# Side-chain chemistry of a minibinder against the Grb14 Ras-associating domain

A binder to this site on the Ras-associating domain of mouse growth factor receptor-bound protein 14 (Grb14) must cover nonpolar side chains that lie among glutamates, histidines and an arginine. Burying hydrocarbon is favorable, but stripping water from the neighboring charges is costly unless they find new partners. The problem is examined here with a 65-residue minibinder of two helices. All structures and all changes in binding are computational predictions, unconfirmed by measurement.

Target sequence: KKQVIKVYSEDETSRALEVPSDITARDVCQLLILKNHYVDDNSWTLFEHLSHIGLERTVEDHELPTEVLSHWGVEEDNKLYLRKNYA

Starting binder: MTLIERIIRFFEGLLKELNRKANTSSSARNSALYRRMFRIAYGMYFAFKPLNREEEAARKAREGQ

In the starting model, Glu12, Leu15, Lys16 and Asn19 of the binder's first helix lie along target Ile53, Leu55 and Glu56. From the second helix, Phe38 and Tyr42 meet the target's strands, Phe46 rests on target Leu50 and His71, and Tyr45 and Lys49 reach target His52. Each design is compared with its parent, the best sequence up to that point.

1. Modeling suggests that, upon Lys16Tyr + Asn30Asp + Lys49Ala + Pro50Lys, the binder loses much of its affinity. In the parent, Lys16 hydrogen-bonds to the backbone of target Ile53, while Lys49 bonds to target His52 and forms a salt bridge with Glu76. Binder positions 30 and 50 make no lasting contact. Removing the lysines may be costly, but the new complex is too uncertain to establish a cause. The parent is retained.

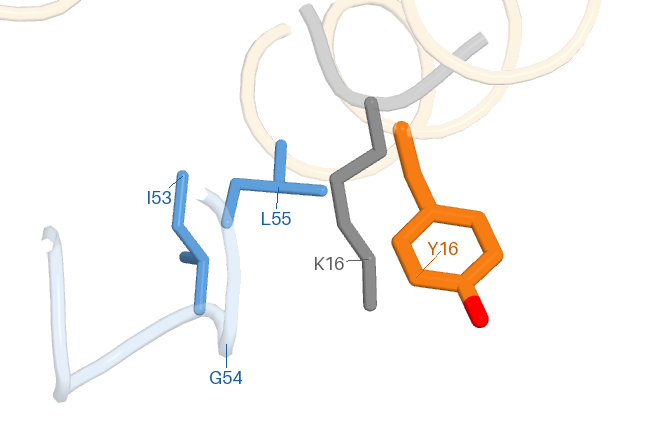
Lys16Tyr is shown with the old side chain in gray, the new one in orange and target Ile53, Gly54 and Leu55 in blue. These views use one predicted model apiece and draw its polar contacts as dashes; only those that persist from model to model count as bonds in the text.

2. Predicted affinity following Phe38Leu + Tyr45Val + Arg53Met turns out lower. Binder Phe38 spans target Leu55 and Arg57, whereas leucine reaches only Leu55. Valine at position 45 loses the hydrogen bond to target His52, and binder position 53 remains marginal. The binder also shifts, bringing its Glu12 near the like charge of target Glu76. Smaller replacements for the rings plausibly seat the second helix less well, and the design is discarded.

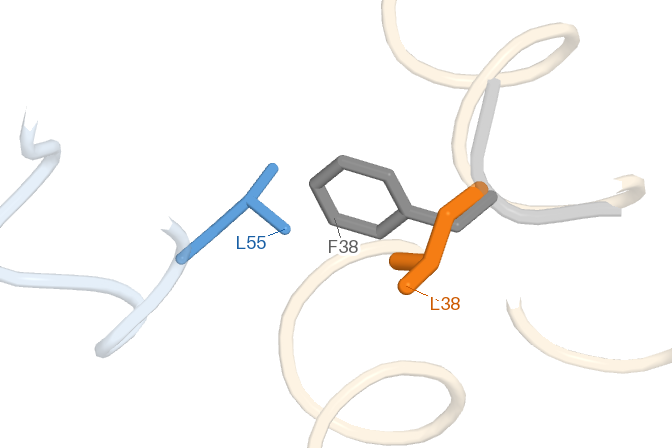
Phe38Leu is shown beside target Leu55, with the parent superimposed on the new pose.

3. Carrying Leu15Trp + Lys16Val + Lys49Tyr, the binder is expected to attach far less firmly. The substitutions replace a leucine lying against target Leu55 with a bulky indole and remove the lysines that engage target Ile53, His52 and Glu76. No reliable placement emerges, so crowding cannot be distinguished from lost polar bonds. The parent stands.

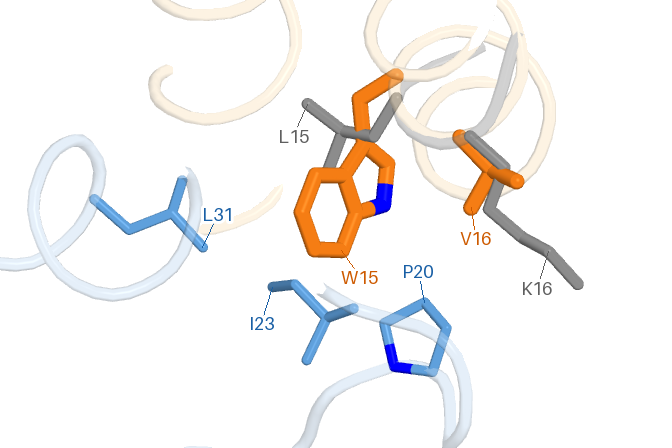
Leu15Trp + Lys16Val is shown with target Pro20, Ile23 and Leu31, the parent being overlaid on the new pose.

4. In the calculations, Tyr42Arg + Met44Leu appears to boost binding greatly. Binder Tyr42 lies against target Glu48 and Arg57 and hydrogen-bonds to both. Arginine instead forms a salt bridge with Glu48, rests against target Val68, and hydrogen-bonds to the Val68 backbone and to target His71. Its long, positive side chain seems to satisfy these groups well enough to offset the nearby charge of Arg57. Elsewhere, binder Lys16, Asn19 and Arg35 gain packing against target Ile53, Arg57 and Glu60, respectively, while binder Leu15 draws away from target Leu55. Position 44 has no stable contact in either form, making arginine the likelier cause. Both substitutions pass into the new parent.

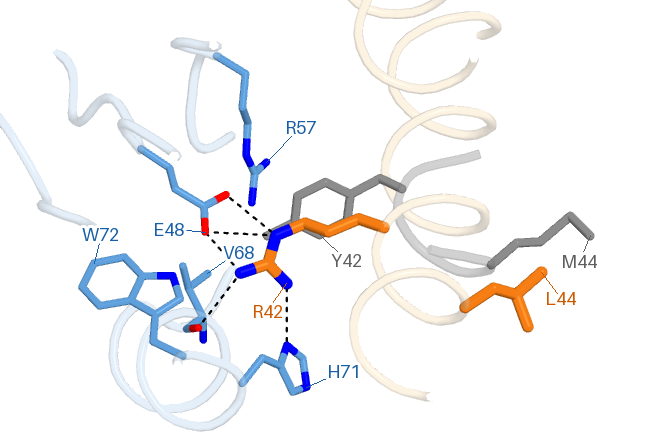
Tyr42Arg + Met44Leu is shown with target Glu48, Arg57, Val68, His71 and Trp72.

5. Introducing Lys16Ile + Thr24Ser + Gly43Pro + Gly64Ala is predicted to lower binding. Isoleucine cannot reproduce the lysine's hydrogen bond to target Ile53 and only grazes the surface. Proline, which lacks a backbone amide hydrogen, may distort the second helix beside binder Arg42, while positions 24 and 64 remain outside the interface. Binder Tyr45 also leaves target Ile53, and binder Arg53 exchanges target Glu76 for Glu75. None of the substitutions is kept.

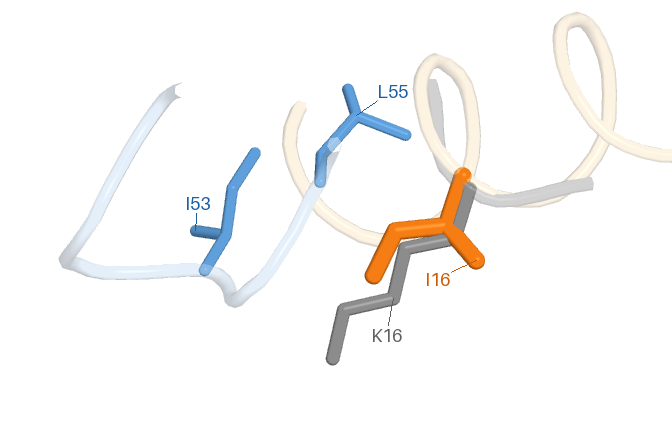
Lys16Ile is shown with target Ile53 and Leu55.

6. Modeling suggests that, upon Ser31Ala + Gly43Pro, the binder loses affinity. Position 31 has no persistent partner, the proline merely brushes target His71, and binder Arg53 loses its salt bridge with target Glu76. Since this design shares Gly43Pro with the preceding one, helix distortion is a reasonable inference, although the proline is not tested alone. The parent is unchanged.

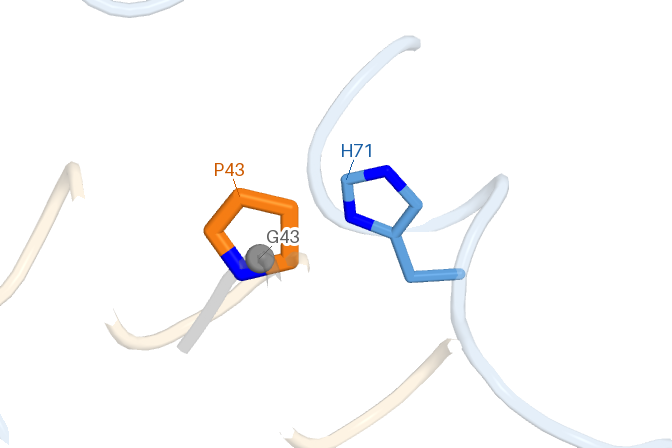
Gly43Pro is shown beside target His71.

7. Computed affinity following Lys16Asn + Phe38Trp turns out much lower. The shorter asparagine gives up target Ile53 and settles against Leu55. Tryptophan preserves the phenylalanine's contacts and adds target Leu50, but binder Asn19, Arg35 and Tyr45 lose their packing against target Arg57, Glu60 and Ile53, respectively. A larger ring may thus gain local contact at the expense of the overall fit, though the missing lysine could equally be responsible. The design is set aside.

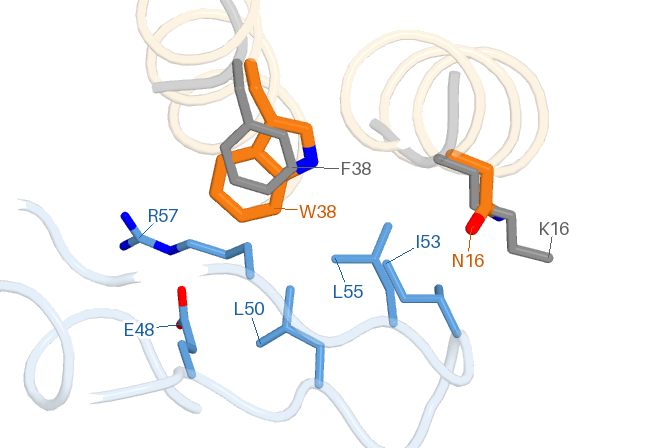
Lys16Asn + Phe38Trp is shown with target Glu48, Leu50, Ile53, Leu55 and Arg57.

8. By prediction, Arg9Glu + Phe11Leu + Ala32Arg + Leu44Met appears to boost binding slightly. None of these positions, spread over both helices, holds the target before or after, so the contacts do not explain the gain. Methionine returns to position 44 without evident harm, which supports Arg42 as the source of the improvement in design 4. This sequence becomes the parent.

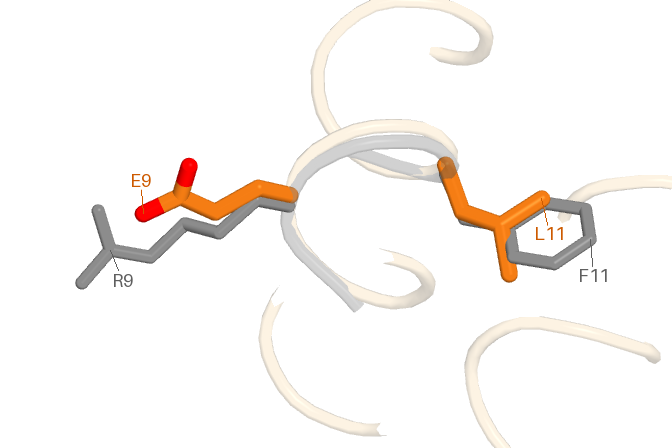
Arg9Glu + Phe11Leu is shown, with no target residue near enough to draw.

9. Carrying Asn23Asp + Arg36Lys + Pro50Lys, the binder is expected to attach slightly more firmly. Again, neither the old nor the new residues engage the target consistently. Removing a proline might steady the second helix, but this is conjecture. The result does suggest that Pro50Lys was not the main liability in design 1. All three substitutions are carried forward.

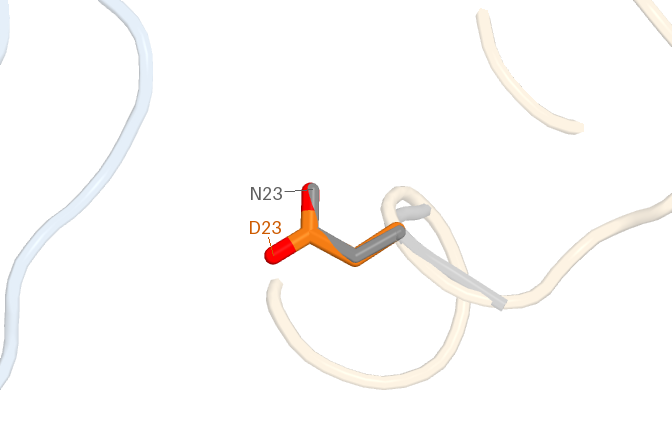
Asn23Asp is shown, with no target residue within drawing range.

10. Introducing Glu12Phe + Tyr45Val is predicted to lower binding sharply. Phenylalanine keeps the first helix against target Ile53 and adds His52, whereas valine loses the tyrosine's packing on Ile53. Binder Arg42 also loses both its packing and its backbone hydrogen bond at target Val68. Together with design 2, this suggests that a short, branched residue at position 45 cannot reach the target, although Phe12 may share the responsibility. The parent is retained.

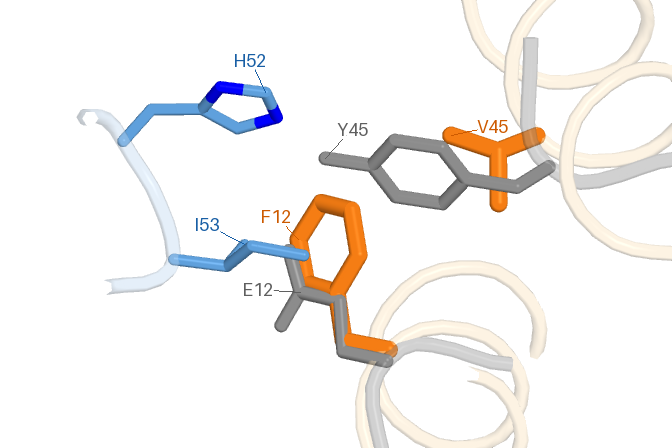
Glu12Phe + Tyr45Val is shown with target His52 and Ile53.

11. Modeling suggests that, upon Leu15Phe + Arg35Tyr + Arg39Asn, the binder suffers a large loss of affinity. In the parent, Leu15 is peripheral, Arg35 lies against target Thr58 and Glu60, and Arg39 pairs with Glu60 while resting on target Glu63. Neutral replacements would forfeit the attraction to this acidic loop, but the variant has no dependable modeled arrangement in which to check that explanation. It is not adopted.

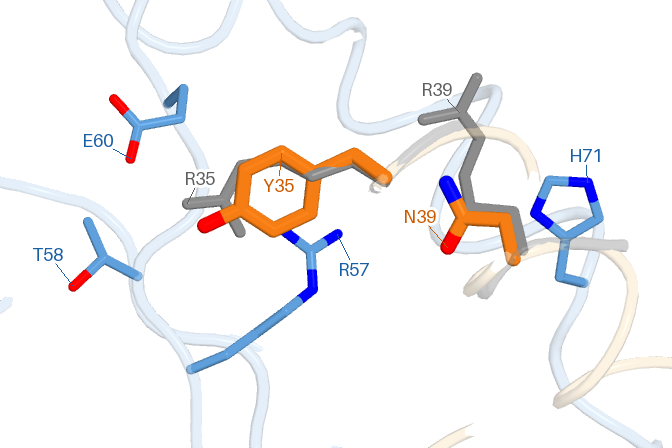
Arg35Tyr + Arg39Asn is shown with target Arg57, Thr58, Glu60 and His71, the parent being superimposed on the new pose.

12. Predicted affinity following Lys16Phe + Tyr45Gly + Phe46Asn + Lys49Leu turns out far lower. The parent's Lys16 and Tyr45 both contact target Ile53, its Phe46 covers target Leu50, His71 and Trp72, and its Lys49 pairs with target Glu76. Glycine and asparagine offer little nonpolar surface, and glycine also tends to loosen helices. The binder can no longer be placed with confidence, and the individual effects are inseparable. The parent stands.

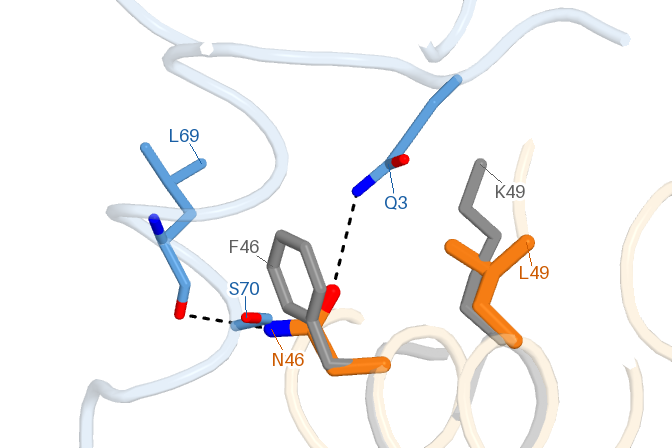
Phe46Asn + Lys49Leu is shown with target Gln3, Leu69 and Ser70, the parent being overlaid on the new pose.

13. Carrying Leu33Arg + Arg42Tyr, the binder is expected to attach much less firmly. Tyrosine resumes its contacts with target Glu48 and Arg57, sacrificing the salt bridge and the hydrogen bonds to target Val68 and His71. The packing that binder Lys16, Asn19 and Arg35 acquired in design 4 also disappears. As position 33 stays outside the interface, the reversal suggests that Arg42 helps to seat both helices. The parent is kept.

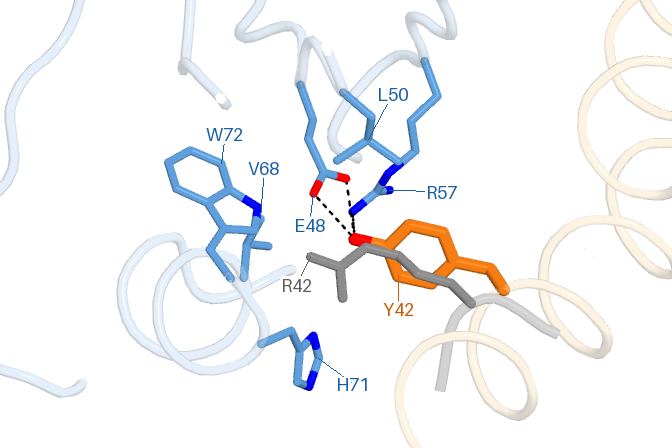
Arg42Tyr is shown with target Glu48, Leu50, Arg57, Val68, His71 and Trp72.

14. In the model, Leu11Phe + Lys16Leu + Arg42Tyr appears to compromise binding severely. Tyrosine again forfeits the arginine's polar network, and position 11 remains without a partner. Binder Leu16 lies against target Leu55 instead of Ile53, and binder Leu15 joins it there. This added hydrophobic contact seemingly cannot compensate, and the design is discarded.

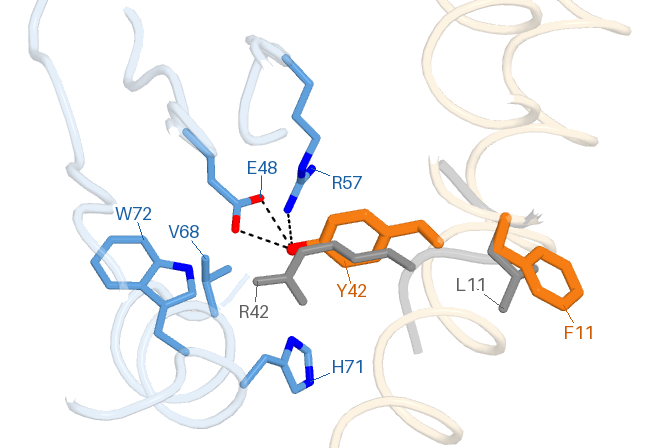
Leu11Phe + Arg42Tyr is shown with target Glu48, Arg57, Val68, His71 and Trp72.

15. Introducing Asn19Leu + Lys49Asn + Arg53His is predicted to leave binding essentially intact. Leucine maintains the packing against target Leu55 and Arg57 but cannot hydrogen-bond to the Glu56 backbone. Binder positions 49 and 53 lose their salt bridges with target Glu76, and binder Phe46 slips off target Leu50. Either these interactions contribute little, as is common for exposed ion pairs, or burial of the leucine offsets their loss. The parent remains in place.

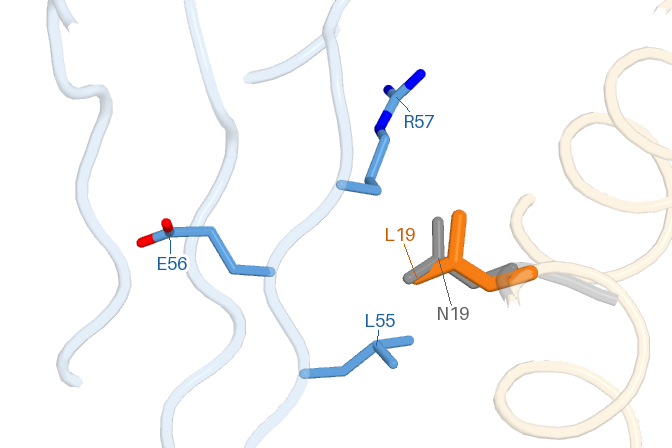
Asn19Leu is shown with target Leu55, Glu56 and Arg57.

The best sequence overall is design 9, which has a confidently modeled interface and is predicted to bind far better than the starting binder. It carries Arg9Glu + Phe11Leu + Asn23Asp + Ala32Arg + Arg36Lys + Tyr42Arg + Pro50Lys.

Final binder: MTLIERIIEFLEGLLKELNRKADTSSSARNSRLYRKMFRIARGMYFAFKKLNREEEAARKAREGQ

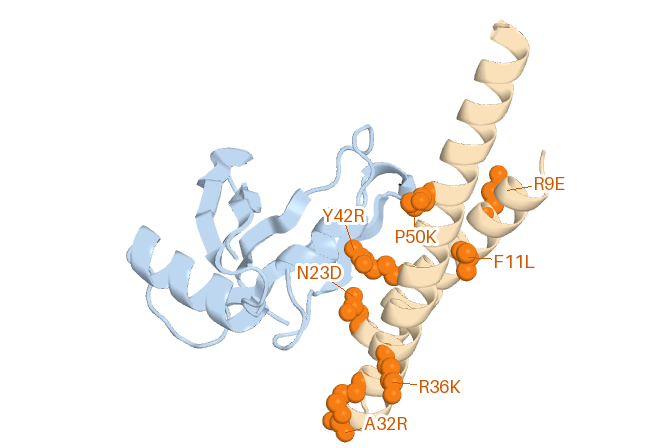
The final complex is shown with the target in pale blue, the binder in pale orange and the side chains that differ from the start as orange spheres.

The predictions favor, above all, arginine at binder position 42, where it links target Glu48, Val68 and His71. Less certainly, because the substitutions come in groups, they favor aromatic residues around it: Phe38 over target Leu55 and Arg57, Tyr45 against target Ile53, and Phe46 over target Leu50, His71 and Trp72. Binder Arg35 and Arg39 appear suited to the target's acidic loop, and every design that replaces binder Lys16 beside target Ile53 fares worse. The salt bridges to target Glu76 and the hydrogen bond from binder Asn19 seem more dispensable. The models argue against tyrosine at binder position 42, proline at 43 and small replacements for the interfacial rings, and they give no support to added aromatic bulk at 12, 15, 16 or 38.